Fitting an antibody to the helical face of an acyl carrier protein

This site poses a problem of mixed chemistry. The target, an acyl carrier protein from an unclassified Solwaraspora, presents helices on which leucine, valine and phenylalanine sit among polar and charged side chains. A binder has to cover the greasy parts without leaving buried polar groups unpartnered.

The target sequence: MRADDHDQPAATDGARYRQTLQALQRVLARILVDAGEPDPGPIPPERRITDVAANSVQLLQVHAGLEEELGIEIAAAALFEHDSLADLARHLCPTG

The starting antibody Fv: VH: EVQLVESGGGLVQPGGSLRLSCAASGFTSSFGLMHWVRQAPGKGLEWVASIFTDAGITSYADSVKGRFTISADTSKNTAYLQMNSLRAEDTAVYYCARLEVRRRRYYQLREYWGQGTLVTVSS VL: DIQMTQSPSSLSASVGDRVTITCRASQSSSDDVAWYQQKPGKAPKLLIYSNSNLASGVPSRFSGSRSGTDFTLTISSLQPEDFATYYCQQGYNPGSPYTFGQGTKVEIK

A model of the two together, with the target as the first chain:
Amino acid sequence: MRADDHDQPAATDGARYRQTLQALQRVLARILVDAGEPDPGPIPPERRITDVAANSVQLLQVHAGLEEELGIEIAAAALFEHDSLADLARHLCPTG
Amino acid sequence: EVQLVESGGGLVQPGGSLRLSCAASGFTSSFGLMHWVRQAPGKGLEWVASIFTDAGITSYADSVKGRFTISADTSKNTAYLQMNSLRAEDTAVYYCARLEVRRRRYYQLREYWGQGTLVTVSS
Amino acid sequence: DIQMTQSPSSLSASVGDRVTITCRASQSSSDDVAWYQQKPGKAPKLLIYSNSNLASGVPSRFSGSRSGTDFTLTISSLQPEDFATYYCQQGYNPGSPYTFGQGTKVEIK
Repeated sequence: MRADDHDQPAATDGARYRQTLQALQRVLARILVDAGEPDPGPIPPERRITDVAANSVQLLQVHAGLEEELGIEIAAAALFEHDSLADLARHLCPTG
Repeated sequence: EVQLVESGGGLVQPGGSLRLSCAASGFTSSFGLMHWVRQAPGKGLEWVASIFTDAGITSYADSVKGRFTISADTSKNTAYLQMNSLRAEDTAVYYCARLEVRRRRYYQLREYWGQGTLVTVSS
Repeated sequence: DIQMTQSPSSLSASVGDRVTITCRASQSSSDDVAWYQQKPGKAPKLLIYSNSNLASGVPSRFSGSRSGTDFTLTISSLQPEDFATYYCQQGYNPGSPYTFGQGTKVEIK
């Protein structure tokens, strides 16, 4: 097993990660605005998903919105197994 | 279109058991939040238990913890409520409900309810 | 465990009246509430979720708001079909209890 400083992902992997993270950020921002909150701007990648999407309705909305934005099927368990936006985006990156 | 149908209610003696089913159809996503909510005759609504159908995360009202178990079979789009050690105060109409969102309008919540099934716990 | 205290327990009103129903949560929190309508012999119907969001197909005369631990449902101009019992409900958090208020019966004057 190689150390954590193993070769950097290809540029395609980095672009897919950024695309996935940005989709999650957009979905969360829309959900908050639709709930009557101010537009949060760019949500920090280290934020806990459950701190941003604080209730069960918002978790359903995040799941559906991310599937729509990315055009993929996402196992619901992934929302509960990954803490931060960055962690979830990394998990959903197709080359993972 | 979207339908929830409860079944399994009936008359049972104190200490007995029943299993309720909530069959769901017409949904576009396997991920949803299913609730059991009961209403005793002439009384208000009381939440009983919930499950995220795809993730299996459950929660229970204090009044039923240790006696009731919620579960789901995603292959049949059905949620279950196993009720053990039944008491007279469990007598109620039991409703199932499901919260769902659609991908294209994920900021819009939809909630669906079944017709209810009567559970009577009496000697 | 959060208790939801709903008031009033009942009210009488005429068509066209502005109606306000309040729920108070026993704990200060960021928890959101939902509002339900129920008619005799029928399942409840979701009206408002996340304090102020209208559920699909719900008329715009219904609105919800929050001030601290006080949550309010307002019907701006009561219609004949709005005579029903209304419940607040909190606890849309994963793994947390979901708690209903005691209900408010809105009757025709």

Every structure and effect on binding here comes from computation, not experiment. Heavy-chain residues carry H:, light-chain residues L:, and target residues no prefix; numbering is sequential along each chain. Each mutant is built on the running best and compared with it.

1. Does H:F31->D + L:S50->L + L:Y98->H reduce the binder's hold on the target? H:F31 lies against L60, H63, A76 and F80, L:S50 grazes A35, and L:Y98 hydrogen-bonds to S56. Yes, the predicted hold is greatly reduced, and the model cannot place the binder reliably. Putting a charge on a greasy patch and disturbing the S56 bond are both plausible causes.

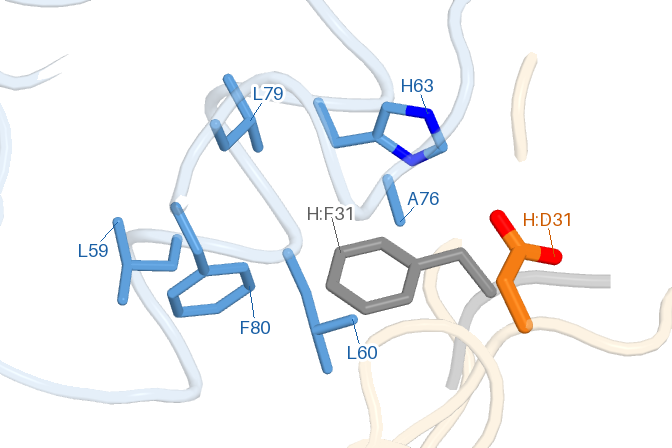
H:F31->D near L60, H63, A76 and F80, with the old side chain gray, the new one orange and target residues blue. Dashes in these pictures mark polar contacts in a single prediction; a bond that most other predictions lack is treated as absent in the text.

2. Is H:F31->L + H:V101->A a stronger binder? H:F31 covers the L60 and F80 patch, while H:V101, in CDR-H3, meets L60, Q61 and A64. No, it is predicted to bind about as well. The leucine gives up F80 and the alanine keeps only L60, but H:L99 now reaches L60 too, perhaps compensating.

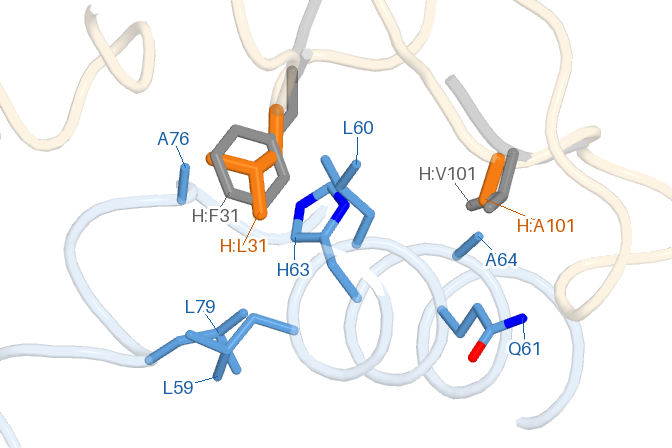
H:F31->L + H:V101->A near L60, Q61, H63, A64 and A76.

3. Is H:F31->N + H:L33->Y + H:F52->V harmful or helpful? Both phenylalanines touch L60 and F80, H:F52 also meets S56, and H:L33 skims S56 and L60. Harmful, the prediction says, and the binder's placement becomes uncertain. Removing both rings may uncover too much of the patch, or the tyrosine may crowd it.

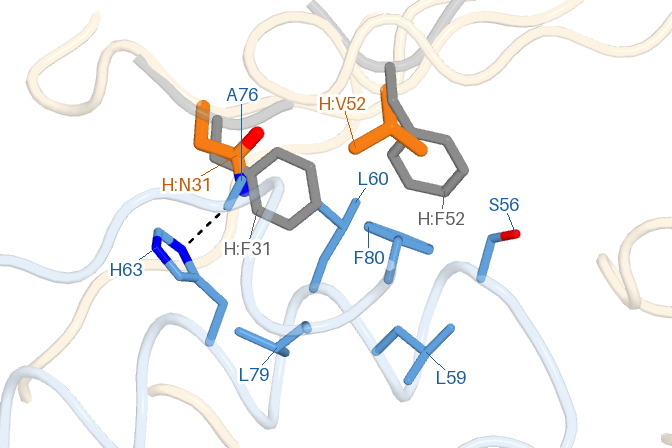
H:F31->N + H:F52->V near S56, L60, H63 and F80.

4. Would H:D54->Y + L:N53->K lose grip on the target? H:D54, in CDR-H2, rests on A76 and hydrogen-bonds to its backbone; L:N53, in CDR-L2, brushes D34 and A35. No, the modelled grip stays about the same. The tyrosine covers L60, H63, A76 and F80 and hydrogen-bonds to H63, while the lysine bonds to the D34 backbone. However, H:F31 loses L60, H63 and A76, so one ring seems largely to replace another.

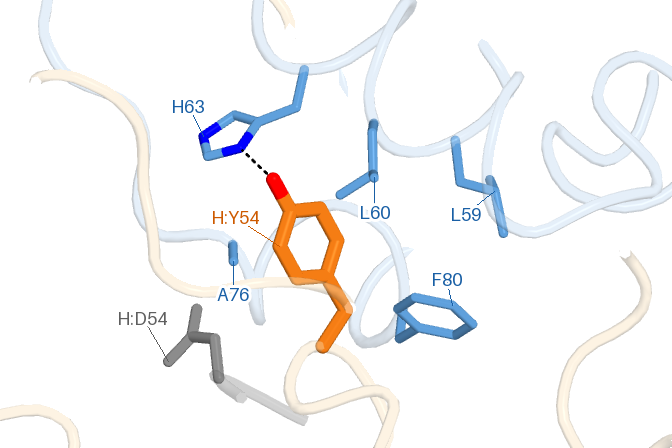
H:D54->Y near L60, H63, A76 and F80, with the old binder laid onto the new pose.

5. Is H:F31->S + H:Y106->I + H:Y107->R likely to harm binding? H:F31 sits on its patch, H:Y106 touches A64 and G65, and H:Y107 leans on R30 while its backbone bonds to Q61. No, it is computed to be roughly neutral. The serine hydrogen-bonds to H63, and the isoleucine meets I31, Q61 and A64. Salt bridges join the new arginine to D34 and H:R104 to E68, but lost aromatic packing and repulsion from nearby R30 may cancel those gains.

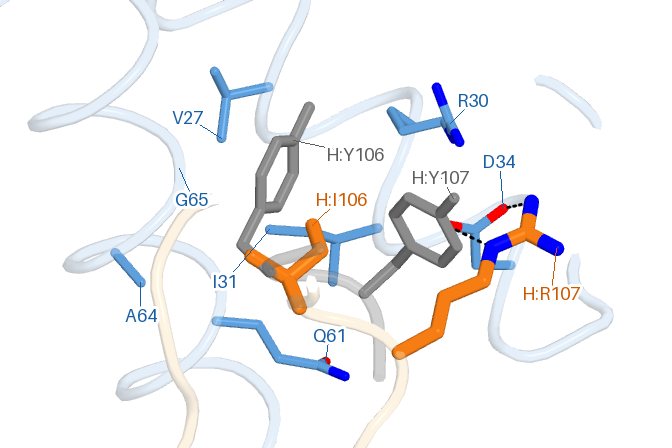
H:Y106->I + H:Y107->R near R30, I31, D34, Q61 and A64.

6. Does H:L99->G + H:Y106->L + L:P94->A weaken the hold? H:L99 grazes V57 and L60, H:Y106 meets A64 and G65, and L:P94, in CDR-L3, touches N55 and L59. Yes, the predicted hold is far weaker, with no dependable binding geometry. Adding a glycine and removing a proline could loosen both CDR3 loops, though the mutations cannot be judged separately.

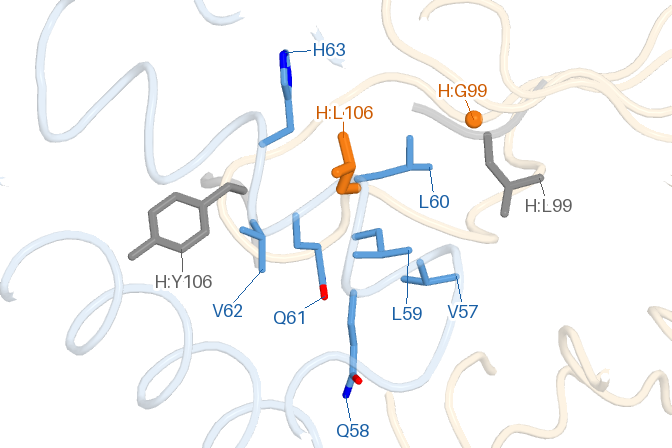
H:Y106->L + H:L99->G near V57, L60 and Q61, with the mutant laid onto the earlier design's pose.

7. Does H:L33->W + H:R103->M + L:Y92->E make a stronger binder? H:L33 skims S56 and L60, H:R103 lightly meets E67, E68 and their neighbors, and L:Y92 rests on V57 with its backbone bonded to S56. No, it is predicted to be much weaker, and no clear arrangement emerges. Tryptophan may be too bulky here, and trading away a positive charge while adding a negative one may suit this acidic target poorly.

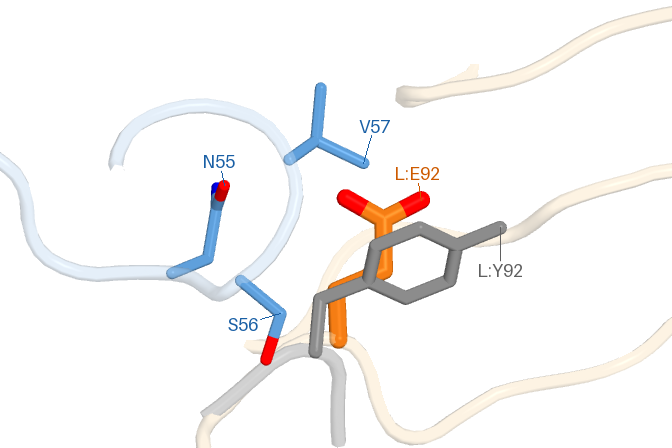
L:Y92->E near N55, S56 and V57.

8. Does H:R104->N + L:S50->F + L:Y92->R harm or help? H:R104 only brushes E68 and L:S50 A35, while L:Y92 engages S56 and V57. Neither, by the computed result. The phenylalanine reaches V57, Q58 and Q61, but L:Y49 and position L:92 both lose V57, which suggests an even trade. The arginine makes backbone bonds with N55 and S56, and these need no ring.

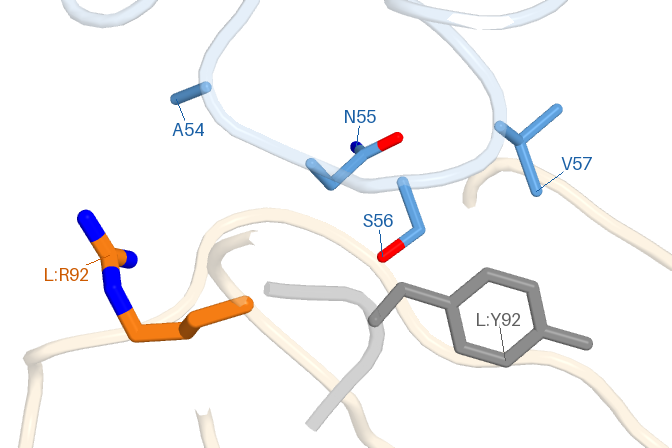
L:Y92->R near A54, N55, S56 and V57.

9. Would H:F52->Y + H:Y107->W loosen the grip? H:F52 touches S56, L60 and F80; H:Y107 meets R30 and Q61. No, the predicted grip hardly changes. The added hydroxyl bonds to S56 and the tryptophan extends to D34, yet H:Y52 leaves L60 and H:V101 leaves A64. The larger side chains appear to redistribute contact more than add it.

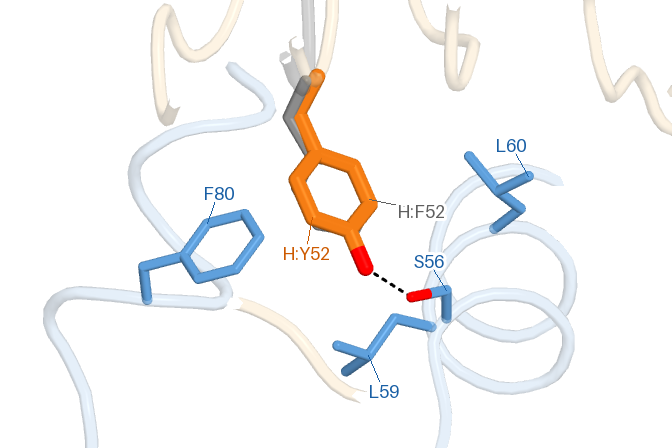
H:F52->Y near S56, L59, L60 and F80.

10. Is H:Y107->F + L:D32->W likely to be harmful? H:Y107 leans on R30 and bonds to Q61, and L:D32, in CDR-L1, hydrogen-bonds to N55. No, it is predicted to be beneficial, and this mutant becomes the running best. The phenylalanine lies against R30 and D34, and the tryptophan covers N55 and V57. Replacing a carboxylate with a broad ring beside greasy V57 plausibly helps, although neither mutation is tested alone.

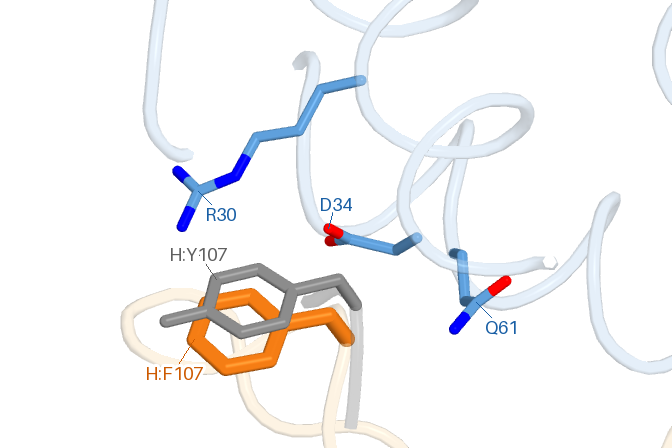
H:Y107->F near R30, D34 and Q61.

11. Does H:F52->L + H:L109->V + L:G95->N reduce the hold? H:F52 meets S56, L60 and F80, H:L109 touches V57, and L:G95 has no lasting target contact. No, the modelled hold becomes firmer, and all three mutations join the running best. The leucine merely grazes its old partners, the valine keeps V57, the asparagine stays clear, and H:F31 and L:P94 lose F80. The gain may lie in resettling: H:L99 reaches V57, while H:Y106 hydrogen-bonds to R30 and L:S50 to N55.

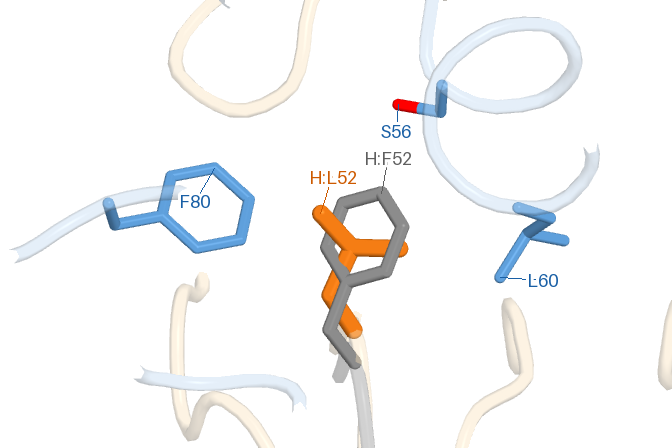
H:F52->L near S56, L60 and F80.

12. Is H:Q108->D + L:N53->K + L:P94->Y a stronger binder? H:Q108 makes no persistent contact, L:N53 now hydrogen-bonds to D34, and L:P94 touches L59. Yes, it is predicted to be stronger and takes over as the running best. The tyrosine spreads across T50, S56, L59 and F80 and forms a backbone bond with A54; the lysine makes a salt bridge with D34, and the aspartate stays clear. H:F31 regains F80, although L:Y92 withdraws from S56 and V57. The tyrosine's coverage is an attractive explanation, but the lysine, part of neutral mutant 4, could contribute in this setting.

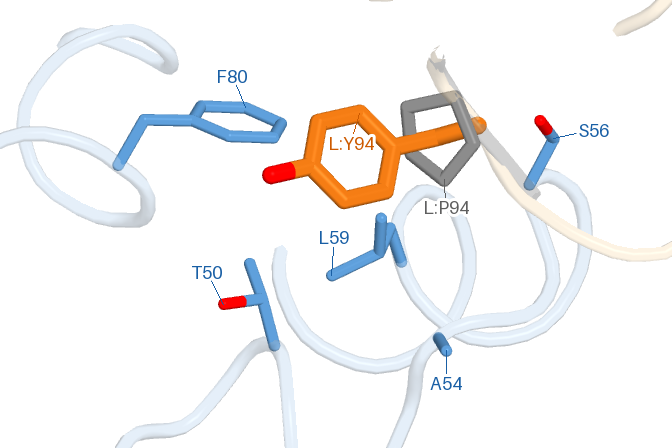
L:P94->Y near T50, A54, S56, L59 and F80.

13. Is H:R105->N + L:D31->N + L:Y92->M harmful or helpful? The first two positions lack regular target contact, and L:Y92 now only skims A54 and N55. Neither, according to the model. The asparagines stay clear and the methionine grazes A54, so these peripheral positions probably have little to lose.

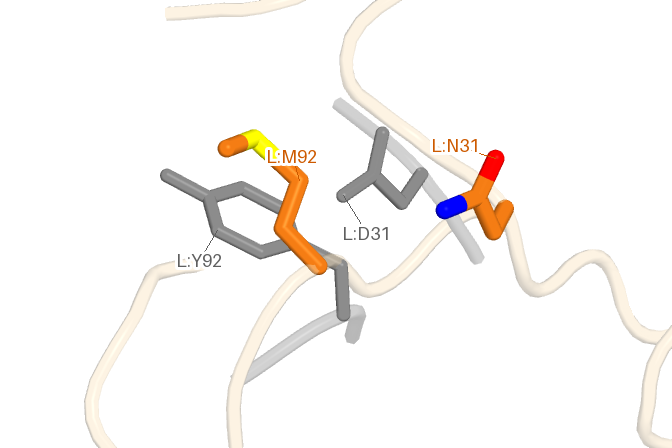
L:Y92->M + L:D31->N, with no target residue close enough to draw.

14. Would H:L33->Q + L:Y92->M lose grip? H:L33 brushes S56 and L60, and L:Y92 brushes A54 and N55. No, the expected grip is about the same. The glutamine hydrogen-bonds to S56, the methionine stays off the target, and H:A55 loses A76. The new bond may only repay the cost of taking an amide out of water.

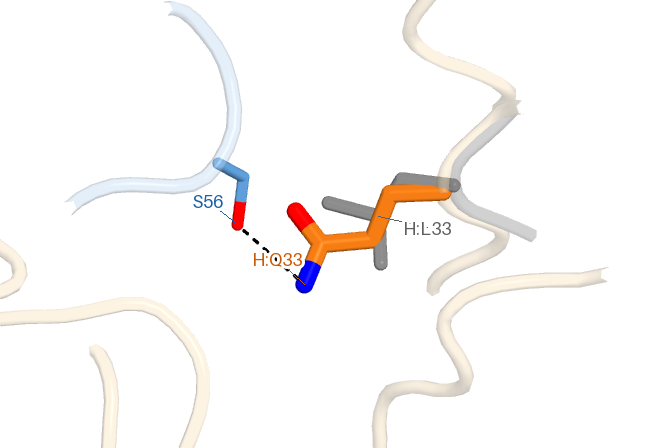
H:L33->Q near S56.

15. Is H:T53->K + H:F107->I + L:N93->T likely to hurt binding? H:T53 grazes A76, L:N93 grazes A54, and H:F107 covers R30, I31, D34 and Q61. Yes, it is predicted to be very harmful. The isoleucine keeps R30, I31 and D34 and bonds to Q61 through its backbone. Further off, H:D54 loses its bond to A76, H:A55 leaves A76, and H:F31 leaves F80. The lysine may disturb CDR-H2, though losing the flat ring could also matter.

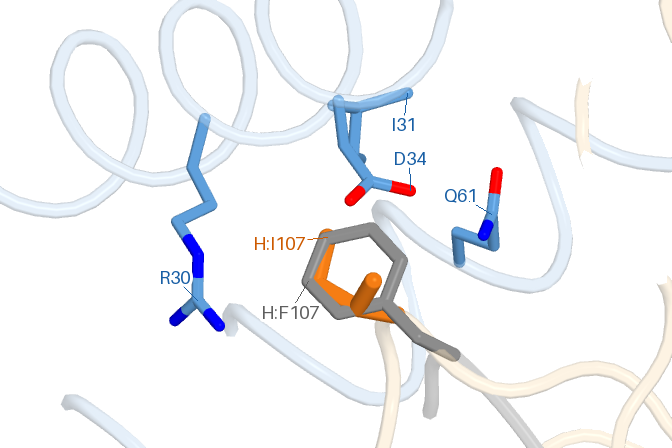
H:F107->I near R30, I31, D34 and Q61.

16. Does H:D54->A + L:Y49->W + L:Y92->F weaken the hold? H:D54 bonds to the A76 backbone, the framework residue L:Y49 rests on V57, and L:Y92 skims A54 and N55. Yes, the computed hold is reduced. The tryptophan keeps V57 and the phenylalanine engages N55, S56 and V57, but L:Y94 loses its bond with A54. The alanine also gives up the A76 bond without the replacement packing that tyrosine offered in mutant 4. Together these losses may outweigh the gains.

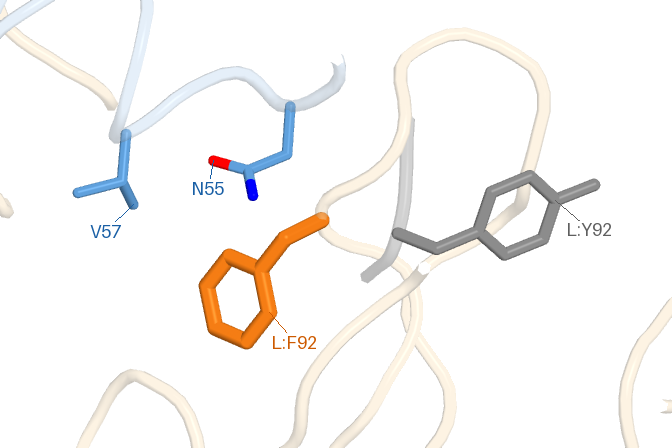
L:Y92->F near N55 and V57.

17. Is H:F31->Y + H:V101->T a stronger binder? H:F31 covers L60, H63, A76 and F80, and H:V101 touches L60 and Q61. No, it is predicted to be far weaker. The tyrosine loses F80 and the threonine loses Q61, but similar losses were tolerated in mutant 2, so contacts alone do not explain this. Each mutation adds a hydroxyl near greasy L60 with no evident partner, which may be costly; the tolerated serine in mutant 5 had H63 to bond to.

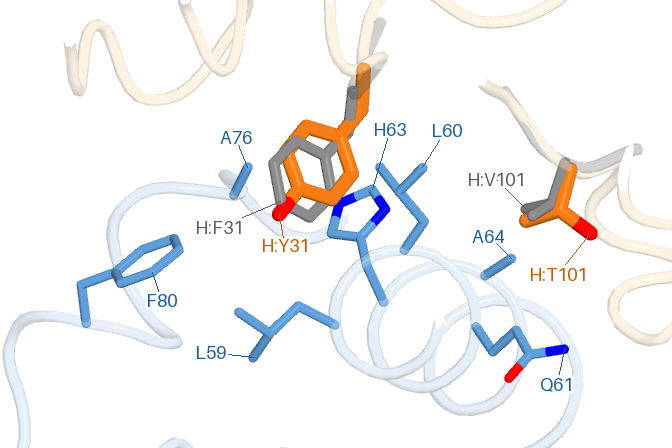
H:F31->Y + H:V101->T near L60, Q61, H63, A76 and F80.

18. Does H:A55->G + H:E100->V + L:Y94->L harm or help? H:A55 touches A76 and F80, H:E100 grazes L60, and L:Y94 spans T50, S56, L59 and F80 while bonding to A54. It harms predicted binding. The leucine loses F80 and the A54 bond, the glycine scarcely reaches F80, and H:D54 lets go of A76. The valine still only grazes L60. Thinner coverage of F80 is a likely cause, despite L:Y92 returning to S56 and V57.

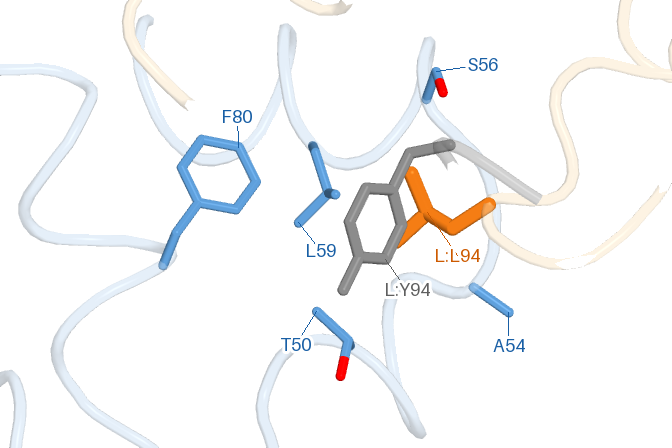
L:Y94->L near T50, A54, S56, L59 and F80.

The best design overall is mutant 12, which also carries the mutations of mutants 10 and 11. Its modelled interface is confident, and its predicted binding is far better than that of the starting design.

The final sequence: VH: EVQLVESGGGLVQPGGSLRLSCAASGFTSSFGLMHWVRQAPGKGLEWVASILTDAGITSYADSVKGRFTISADTSKNTAYLQMNSLRAEDTAVYYCARLEVRRRRYFDVREYWGQGTLVTVSS VL: DIQMTQSPSSLSASVGDRVTITCRASQSSSDWVAWYQQKPGKAPKLLIYSNSKLASGVPSRFSGSRSGTDFTLTISSLQPEDFATYYCQQGYNYNSPYTFGQGTKVEIK

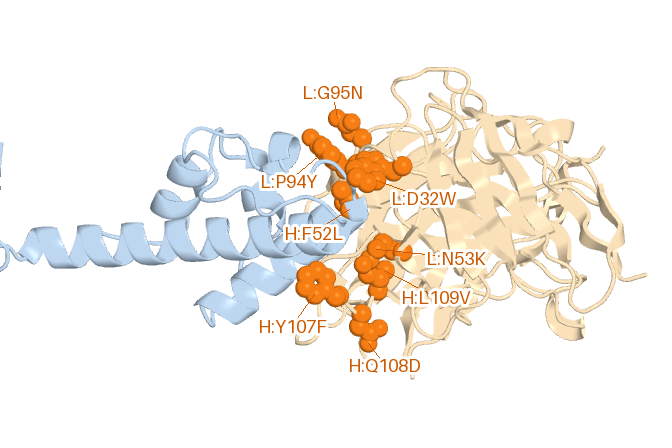
The whole final complex, with the target pale blue, the binder pale orange and side chains that differ from the start as orange spheres.

What does this target want? The predictions favor nonpolar cover for the patch around L59, L60, A76 and F80: rings at H:31 and L:94, with aliphatic side chains at H:52, H:55, H:57 and H:101. V57 takes hydrophobic contact from H:L99, H:V109 and L:Y49, with L:W32 alongside on N55. H:Y106 and H:F107 supply flat surfaces against R30, I31 and Q61.

Polar groups are favored where they have partners: L:K53 with D34, H:R103 with E67, L:Y98 with S56, and H:D54 with the A76 backbone. Because mutations always came in groups, these preferences are inferences, and the same goes for what to avoid: unpartnered hydroxyls or charges on the greasy patch, bulky rings at H:33, flexibility added to the CDR3 loops, and changes that pull CDR-H2 away from A76 and F80.